The target is the lipase helper protein from Limnohabitans sp. 2KL-1.

Target sequence: MSALQANLPAQVKAELDAPRQVLLLQHKVEQLREQGASDDEIYRLRAQTVNPEAAARLAELDREEAAWKNRIAQYQVARQQILQSGDSAAQQQAALQQLQMRQFSAQERPRLTAYEGP

Starting nanobody, numbered sequentially along the chain: QVQLQESGGGLVQAGGSLRLSCKASGIPPGRRITTWYRQAPGKERELVALIILEDLGLTVDSVKGRFTISRDNVQNTVYLEMNNLKPEDTAVYYCNAFRLFSGTEYWGQGTQVTVSS

Backbone model:
Amino acid sequence: MSALQANLPAQVKAELDAPRQVLLLQHKVEQLREQGASDDEIYRLRAQTVNPEAAARLAELDREEAAWKNRIAQYQVARQQILQSGDSAAQQQAALQQLQMRQFSAQERPRLTAYEGP
Amino acid sequence: QVQLQESGGGLVQAGGSLRLSCKASGIPPGRRITTWYRQAPGKERELVALIILEDLGLTVDSVKGRFTISRDNVQNTVYLEMNNLKPEDTAVYYCNAFRLFSGTEYWGQGTQVTVSS
């Protein structure tokens, strides 16, 4: 180890990189989910890296995202049934609008175009 | 599509203040990590600050106490308030957004901050 490396305080660099540790945490969480880690394991890692309050808030966002994915999957099935109905294009569009108003808030509806591809 | 637009850069004397803005579209305010980076001429891009959730802002030690990162959820805008600016803060400042669930990363075009002595 060179003298220059011995003179760099590791703890000072770690403290200067605190925001980087949060970014690395998010990447590690993605990897852990791919490996089948439990929600409890992810909570503990986030709580240790940031704090318990932030970990709880991030877990709520995870649950909201999972619920959103389920709602989108149901919407895509229902949309496909409307498009395959044999009704006119005007009737299909009206049915799609009614489906969207029933299942999504006005704030959520602009996000639906991202899921309406083939 | 996600788009980030920075603004608020400029020329300022040492000891002065600036507030940078990063307006986002296409990502809800609470579903991303927003990060400010800076790059001085001939140097590597370096992390300055980030905000996660509505209110958990973190800054690197070299700007701690001088820079504050915050968010306006109504305008979907993240701010970097820079006080007591020093010539070494001179750089192009870039906004970055990292989408929480997908991991997709987006960059703004940068805004110049120049601090004269």
């Amino acid at each position: 180890m060179s003298a220059l490396q011995a003179n760099l305080p590791a703890q000072v660099k770690a403290e200067l990189d605190a925001p980087r540790q949060v970014l690395l945490l998010q990447h590690k969480v993605e990897q852990l989910r791919e490996q089948g880690a439990s929600d409890d394991e992810i909570y503990r890692l986030r709580a240790q890296t940031v704090n318990p309050e932030a970990a709880a808030r991030l877990a709520e966002l995870d649950r909201e995202e999972a619920a959103w994915k389920n709602r989108i999957a149901q919407y895509q099935v229902a949309r496909q049934q409307i498009l395959q109905s044999g009704d006119s294009a005007a009737q299909q569009q009206a049915a799609l609008q009614q489906l969207q108003m029933r299942q999504f808030s006005a704030q959520e509806r602009p996000r639906l175009t991202a899921y309406e591809g083939p | 599509q996600v788009q980030l637009q920075e603004s608020g850069g400029g020329l300022v004397q040492a000891g002065g203040s600036l507030r940078l803005s990063c307006k986002a579209s296409g990502i809800p305010p609470g579903r991303r990590i927003t990060t400010w980076y800076r790059q001085a001429p001939g140097k590597e891009r370096e992390l300055v600050a980030l905000i996660i959730l509505e209110d958990l802002g973190l800054t690197v030690d070299s700007v701690k106490g001088r820079f504050t990162i915050s968010r306006d959820n109504v305008q979907n805008t993240v701010y970097l308030e820079m006080n007591n600016l020093k010539p070494e803060d001179t750089a192009v400042y870039y906004c970055n957004a990292f989408r929480l669930f997908s991991g997709t990363e987006y960059w703004g075009q940068g805004t110049q901050v120049t601090v004269s002595s």

Nothing here is measured: the structures are computed, and the effect of each sequence change is inferred from how favourably a structure prediction model rates the interface.

The first candidate carries I33F, in CDR1. In the I33F variant, the predicted bond with the target is about as strong as in the starting design, which stays the current lead. I33 rests against the target's L23 and Q26; F33 keeps only Q26. Nearby, the binder's R31 loses its salt bridge to the target's E64, while R32 picks up contact with L61. The larger aromatic ring probably gains no extra greasy surface to cover here, so nothing is won.

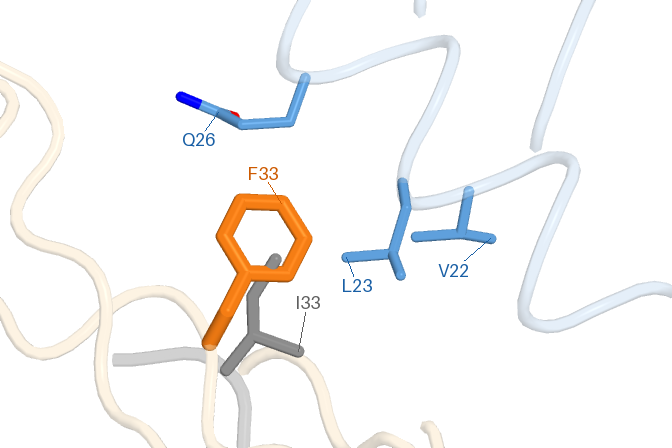
I33F in close-up, with the old side chain gray, the new one orange and the target's V22, L23 and Q26 blue. The close-ups each come from a single predicted structure, whose polar contacts are dashed; the text follows the consensus of the predictions, so the two can differ.

The next candidate is L56R, in CDR2. Carrying L56R, the binder is predicted to attach to the target far less firmly, and the current lead stands. In the lead, L56 only grazes the target's V50 and A54. The variant's interface is not modelled reliably enough to say where R56 goes. One likely problem is charge: the target's R57 lies close to this loop and would repel a second arginine.

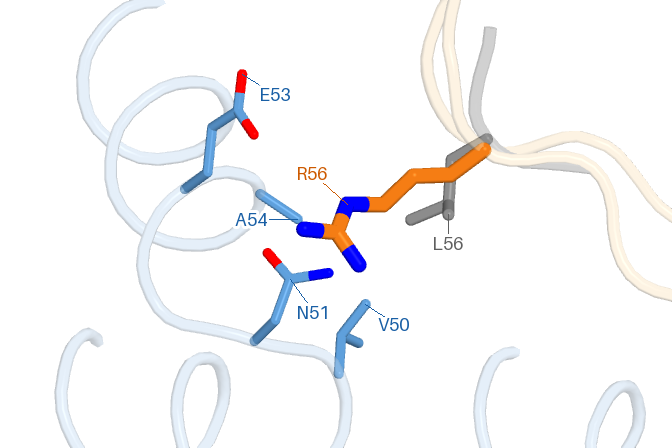
L56R laid onto the earlier design's pose, with the target's V50, N51, E53 and A54.

L58I follows, also in CDR2. The modelled interaction made by the L58I variant loses strength against the current lead, which is kept. L58 sits on the target's P19 and V22. I58 still touches P19 but trades V22 for the smaller A18, and the backbone hydrogen bond from the binder's G103 to the target's E30 disappears. Isoleucine is just as greasy as leucine, so the difference is probably one of shape.

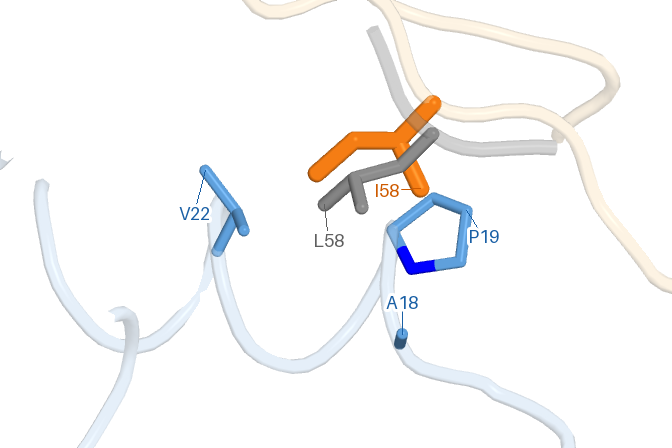
L58I in close-up, with the target's A18, P19 and V22.

Now L53T, again in CDR2. If L53T is introduced, the predicted verdict for binding is improvement, and this candidate becomes the current lead. L53 covers the target's A54, R57 and L58; T53 touches R57 alone. Around it, the binder's R31 now reaches W68, I52 reaches R57 and L56 reaches E53, while R31 gives up its salt bridge to E64, I33 leaves Q26 and I52 leaves V22. A small polar side chain may simply be more at ease beside a charged arginine, though the contacts explain the gain only in part.

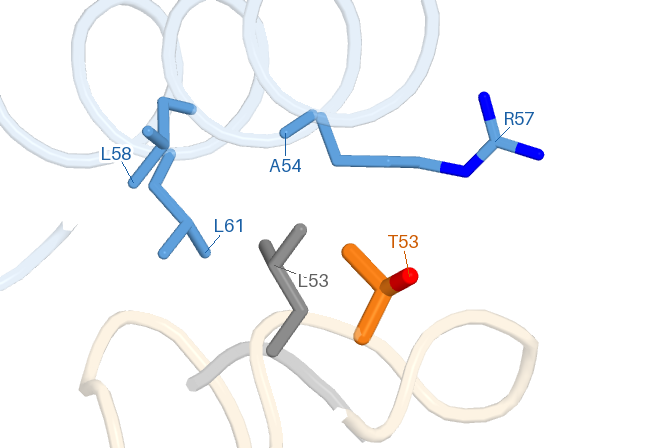
L53T in close-up, with the target's A54, R57, L58 and L61.

The following candidate puts R31Y into CDR1. With R31Y in place, the binder appears by prediction to match the current lead, which is retained. R31 lies against the target's E64 and W68 and forms a salt bridge with E65. Y31 has no lasting contact with the target. Elsewhere T53 gains L61 and the binder's F101 lets go of A66. Losing a salt bridge without a predicted penalty is surprising, and the contacts don't account for it.

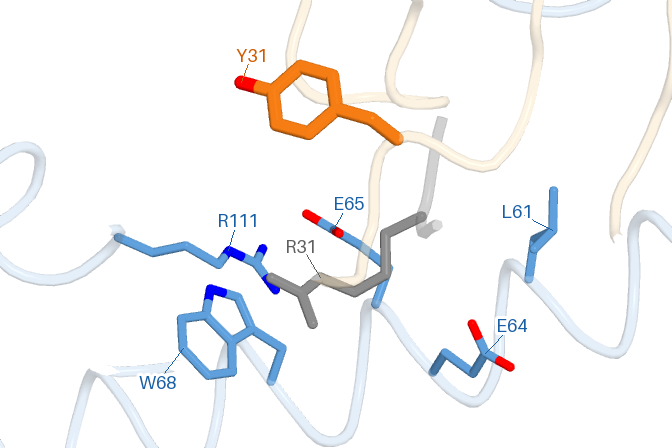
R31Y in close-up, with the target's L61, E64, E65, W68 and R111.

L58Q returns to CDR2. In terms of binding the target, L58Q presumably makes the binder far inferior to the current lead, which remains. L58 now lies on the target's A18 and P19. With glutamine there, the model settles on no dependable arrangement, so new contacts can't be read. The likely reason is polarity: glutamine offers an amide where the target presents greasy side chains.

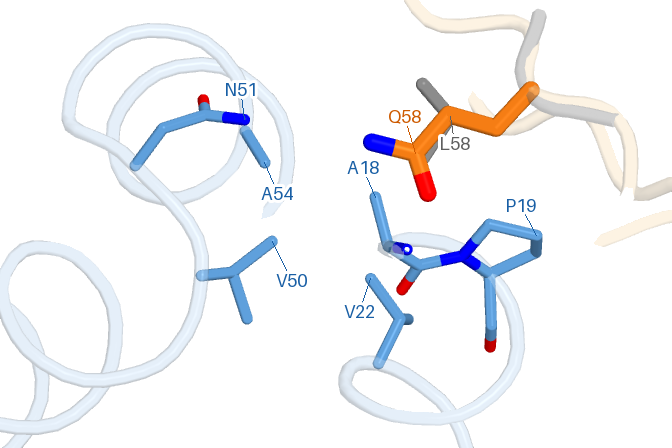
L58Q laid onto the earlier design's pose, with the target's A18, P19, V22, V50, N51 and A54.

R31I is tried next, in CDR1. In the R31I variant, the predicted bond with the target is weaker than in the current lead, which is kept. R31 contacts the target's E64 and W68 and pairs with E65. I31 still lies against E64 and E65, but without a charge to offer them. The binder's P28 gains W68, and the backbone of L100 gains a hydrogen bond to Q26; neither makes up the shortfall. A greasy side chain beside two acids is presumably a poor match.

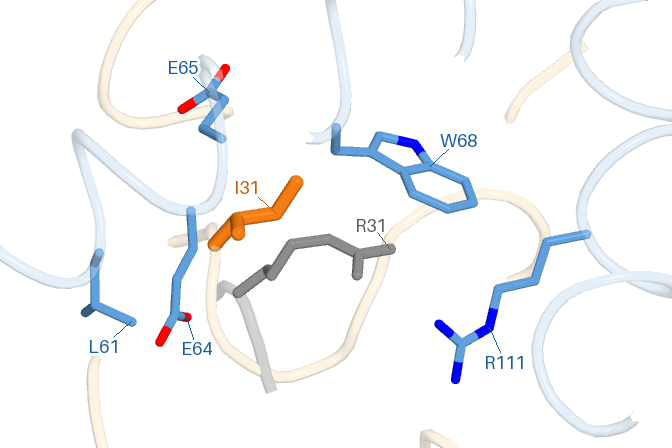
R31I in close-up, with the target's L61, E64, E65, W68 and R111.

The next candidate carries L56Y, in CDR2. Carrying L56Y, the binder is predicted to attach to the target more firmly, and it becomes the current lead. L56 and Y56 touch the same target residues: E53, A54 and R57. Further off, the binder's R31 packs against E65, I33 meets L58 and Y37 meets L23. In exchange, V60 and the backbone of D61 both lose D17, and R99 loses its salt bridge to E65. Tyrosine probably suits this mixed patch because its broad ring covers greasy surface while its hydroxyl tolerates charged neighbours.

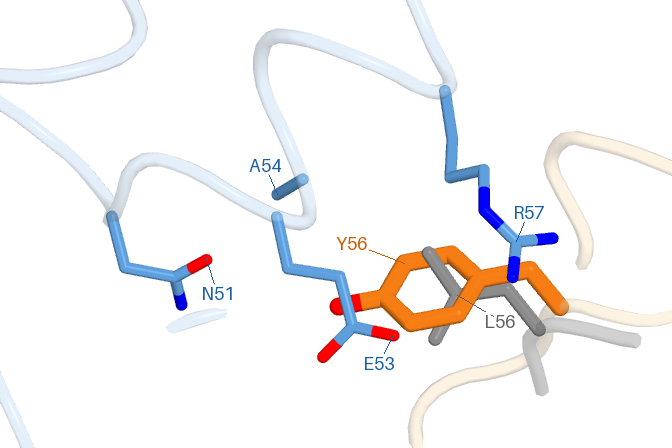
L56Y in close-up, with the target's N51, E53, A54 and R57.

L58R comes next, in CDR2. The modelled interaction made by the L58R variant loses a great deal of strength against the current lead, which stays. L58 sits on the target's A18 and P19. R58 keeps P19 and even forms a salt bridge with E53. Meanwhile the binder's Y37 and L50 both come away from L23, and E105 loses its hydrogen bond to H27. The new ion pair probably can't repay the cost of placing a charge in a greasy spot.

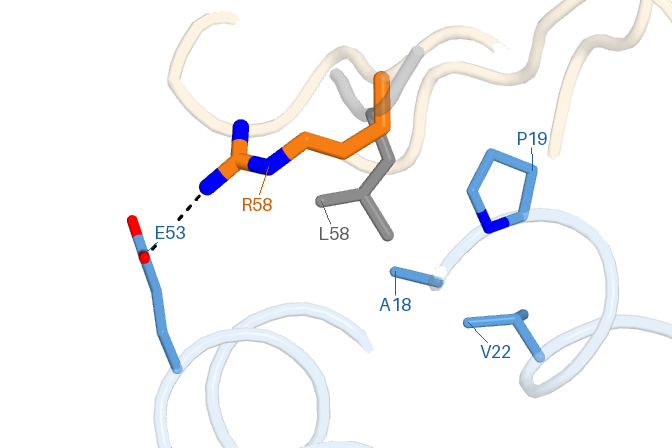
L58R in close-up, with the target's A18, P19, V22 and E53.

Y56A then tests the tyrosine in CDR2. If Y56A is introduced, the predicted verdict for binding is severe impairment, so the current lead is unchanged. Y56 covers the target's E53, A54 and R57. With alanine there, no trustworthy interface is modelled. Alanine is far too small to cover what tyrosine covers, which is the likeliest reason.

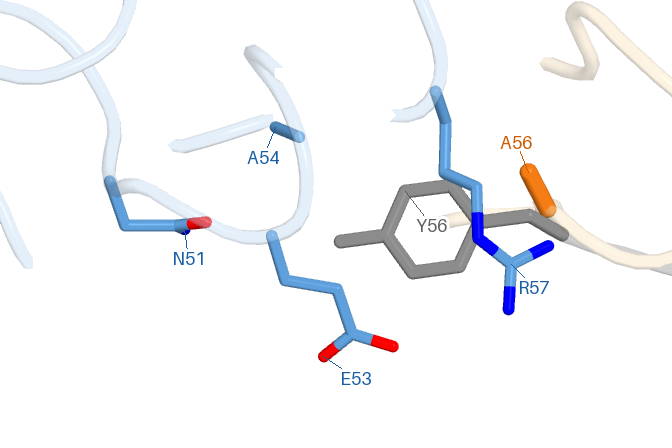
Y56A laid onto the earlier design's pose, with the target's N51, E53, A54 and R57.

L50E is another CDR2 mutation. With L50E in place, the binder appears by prediction to underperform the current lead by a wide margin, and the lead holds. L50 packs against the target's P19, V22 and L23, all nonpolar. The glutamate variant yields no pose that can be relied on. Burying a negative charge against three nonpolar residues is expected to be costly.

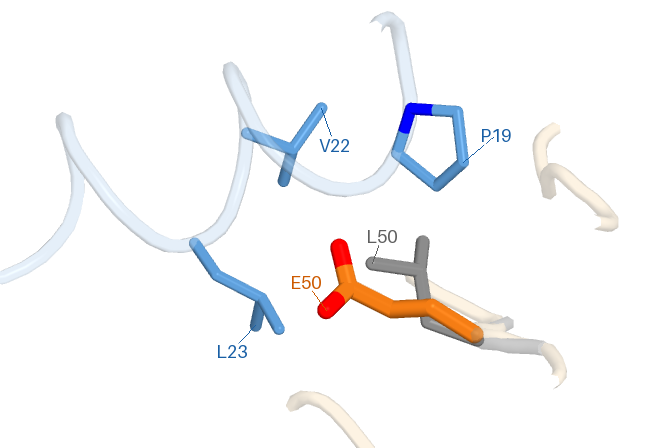
L50E laid onto the earlier design's pose, with the target's P19, V22 and L23.

L50V changes the same residue more gently. In terms of binding the target, L50V presumably makes the binder inferior to the current lead, which is retained. Of the target's P19, V22 and L23, V50 keeps only P19. The binder's I33 gains Q26 and I52 gains V22, but Y37 loses L23. Valine is greasy yet shorter than leucine, and probably reaches too little of the patch.

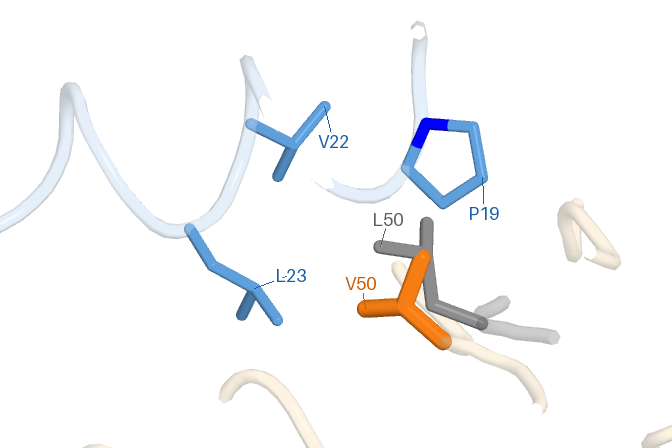
L50V in close-up, with the target's P19, V22 and L23.

F98R moves to CDR3. In the F98R variant, the predicted bond with the target is stronger than in the current lead, and the variant takes its place. F98 lies over the target's Q26, H27 and E30; R98 instead forms a salt bridge with E30. The binder's V60 regains D17 and adds R20, and the backbone of D61 bonds to D17 again. Y37 loses L23, the backbone of F101 loses E30 and E105 loses H27. Opposite charges meeting at E30 are the likely benefit.

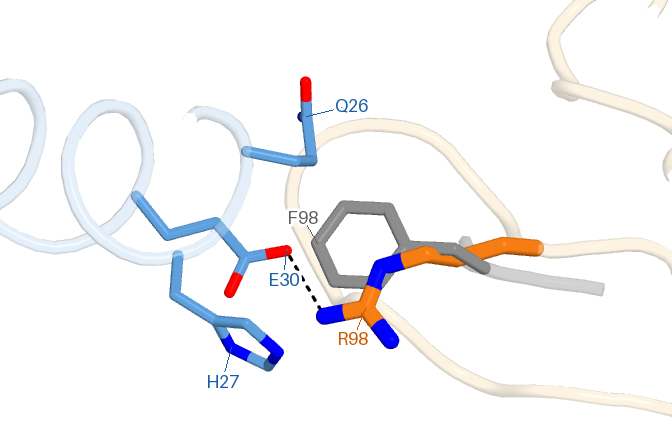
F98R in close-up, with the target's Q26, H27 and E30.

R31Y is tried again in CDR1, this time on the new lead. Carrying R31Y, the binder is predicted to attach to the target less firmly, and the lead is kept. R31 now packs against the target's E64, E65 and W68, pairs with E65 and bonds to E64 through its backbone. Y31 holds none of this steadily, and the whole pose shifts. The binder's R32 gains L61 and a salt bridge to E64, but R98 loses its bridge to E30. Tyrosine carries no charge to answer the acids, and in this background that probably matters more.

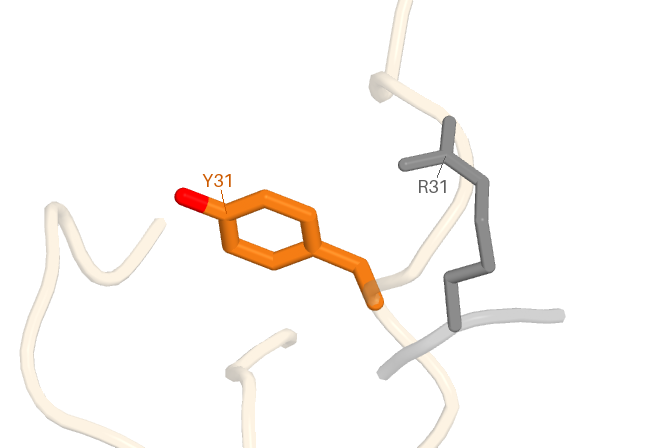
R31Y with the old binder laid onto the new pose; no target residue is close enough to be drawn.

G30S is next door, in CDR1. The modelled interaction made by the G30S variant loses much strength against the current lead, which stays. G30 only brushes the target's E64; S30 brushes E64 and L61. The larger changes are around it: the binder's R31 leaves E64 and comes near the like-charged R111, R99 loses its salt bridge to E65, and V60 loses R20. Serine itself touches little, so the damage may come through its neighbours, but the contacts don't settle that.

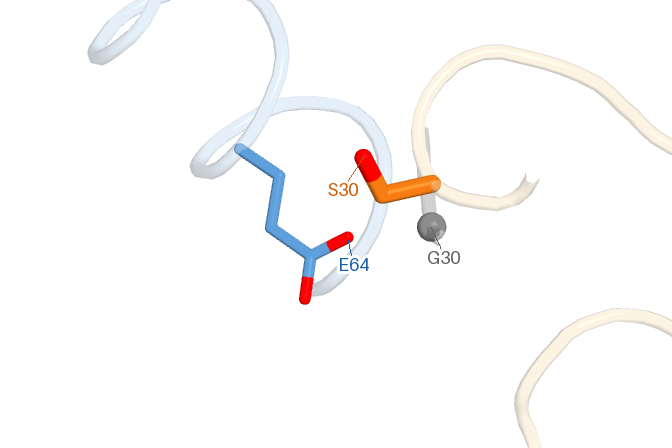
G30S in close-up, with the target's E64.

I52L is in CDR2. If I52L is introduced, the predicted verdict for binding is impairment, and the current lead remains. I52 rests on the target's R57, L58 and L61; L52 keeps L58 but swaps the others for V22 and V50. The binder's R31 gains a salt bridge to E64 and E54 gains one to R57, while R31 loses W68 and I33 loses L58. Both side chains are equally greasy, so shape is again the probable difference.

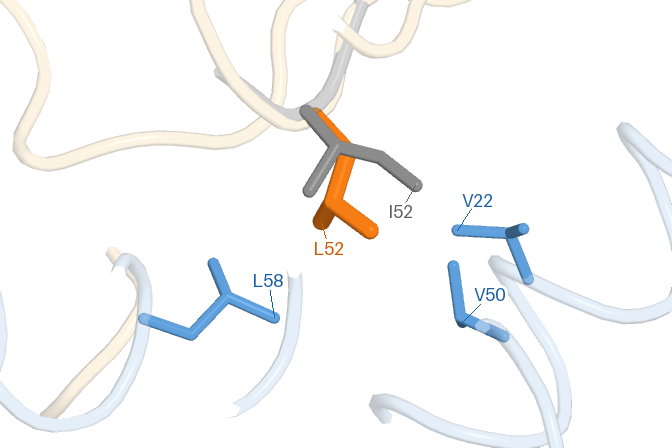
I52L with the old binder laid onto the new pose, and the target's V22, V50 and L58.

R99G is in CDR3. With R99G in place, the binder appears by prediction to underperform the current lead, which is kept. R99 forms a salt bridge with the target's E65, though it also sits near the like-charged R111. G99 has no lasting contact. The binder's R31 loses its own bridge to E65 as well, and F101 loses A66. Removing the charge that answers E65 probably outweighs any relief from R111.

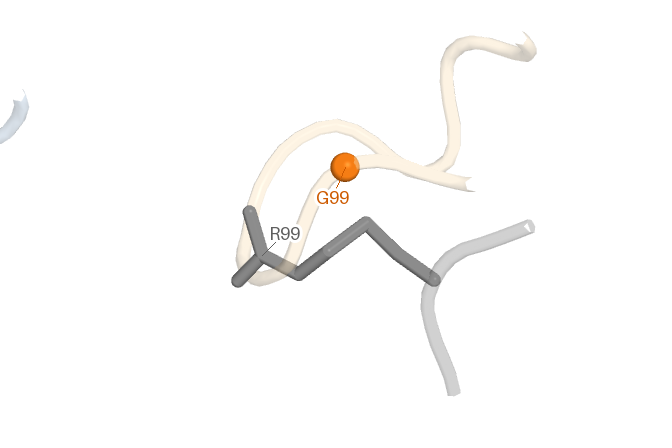
R99G with the old binder laid onto the new pose; no target residue is close enough to be drawn.

The trials end here. The best design is the starting nanobody with L53T + L56Y + F98R, predicted to be far better than the start, with moderate confidence in its modelled interface.

Final sequence: QVQLQESGGGLVQAGGSLRLSCKASGIPPGRRITTWYRQAPGKERELVALIITEDYGLTVDSVKGRFTISRDNVQNTVYLEMNNLKPEDTAVYYCNARRLFSGTEYWGQGTQVTVSS

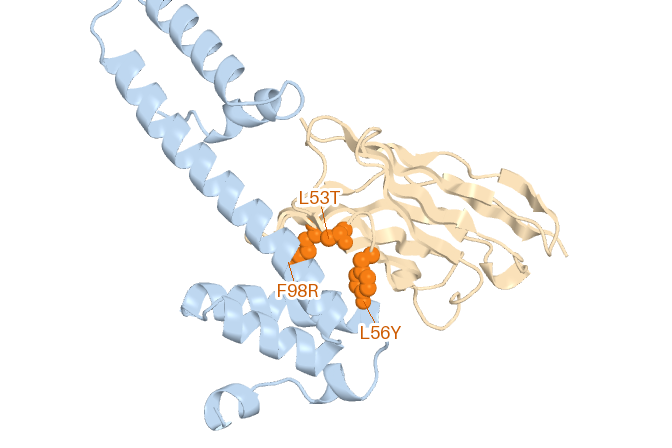
The whole final complex, target pale blue and binder pale orange, with the side chains that differ from the start as orange spheres.

What does this target want from a binder? The predictions favor a greasy CDR2 core. L50 and L58 face the target's A18, P19, V22 and L23, and every replacement tried loses: polar or charged ones heavily, valine at 50 and isoleucine at 58 less so. I52, over R57, L58 and L61, is also best left alone, as even leucine is worse.

At the edge of that core, position 56 needs a broad aromatic side chain over E53, A54 and R57. Tyrosine beats leucine, while arginine and alanine fail badly. Position 53, beside R57 and E60, does better with small, polar threonine than with leucine.

The target's acids want positive partners: R98 for E30, R99 for E65, and R31 for E64 and E65. The case for R31 is less certain, since tyrosine there costs nothing in one background and something in another; isoleucine is worse. G30 is best kept, for reasons the contacts leave open, and a phenylalanine at 33 changes little. Above all, the predictions advise against putting charge into the greasy core, even where it finds an ion pair, as R58 does with E53.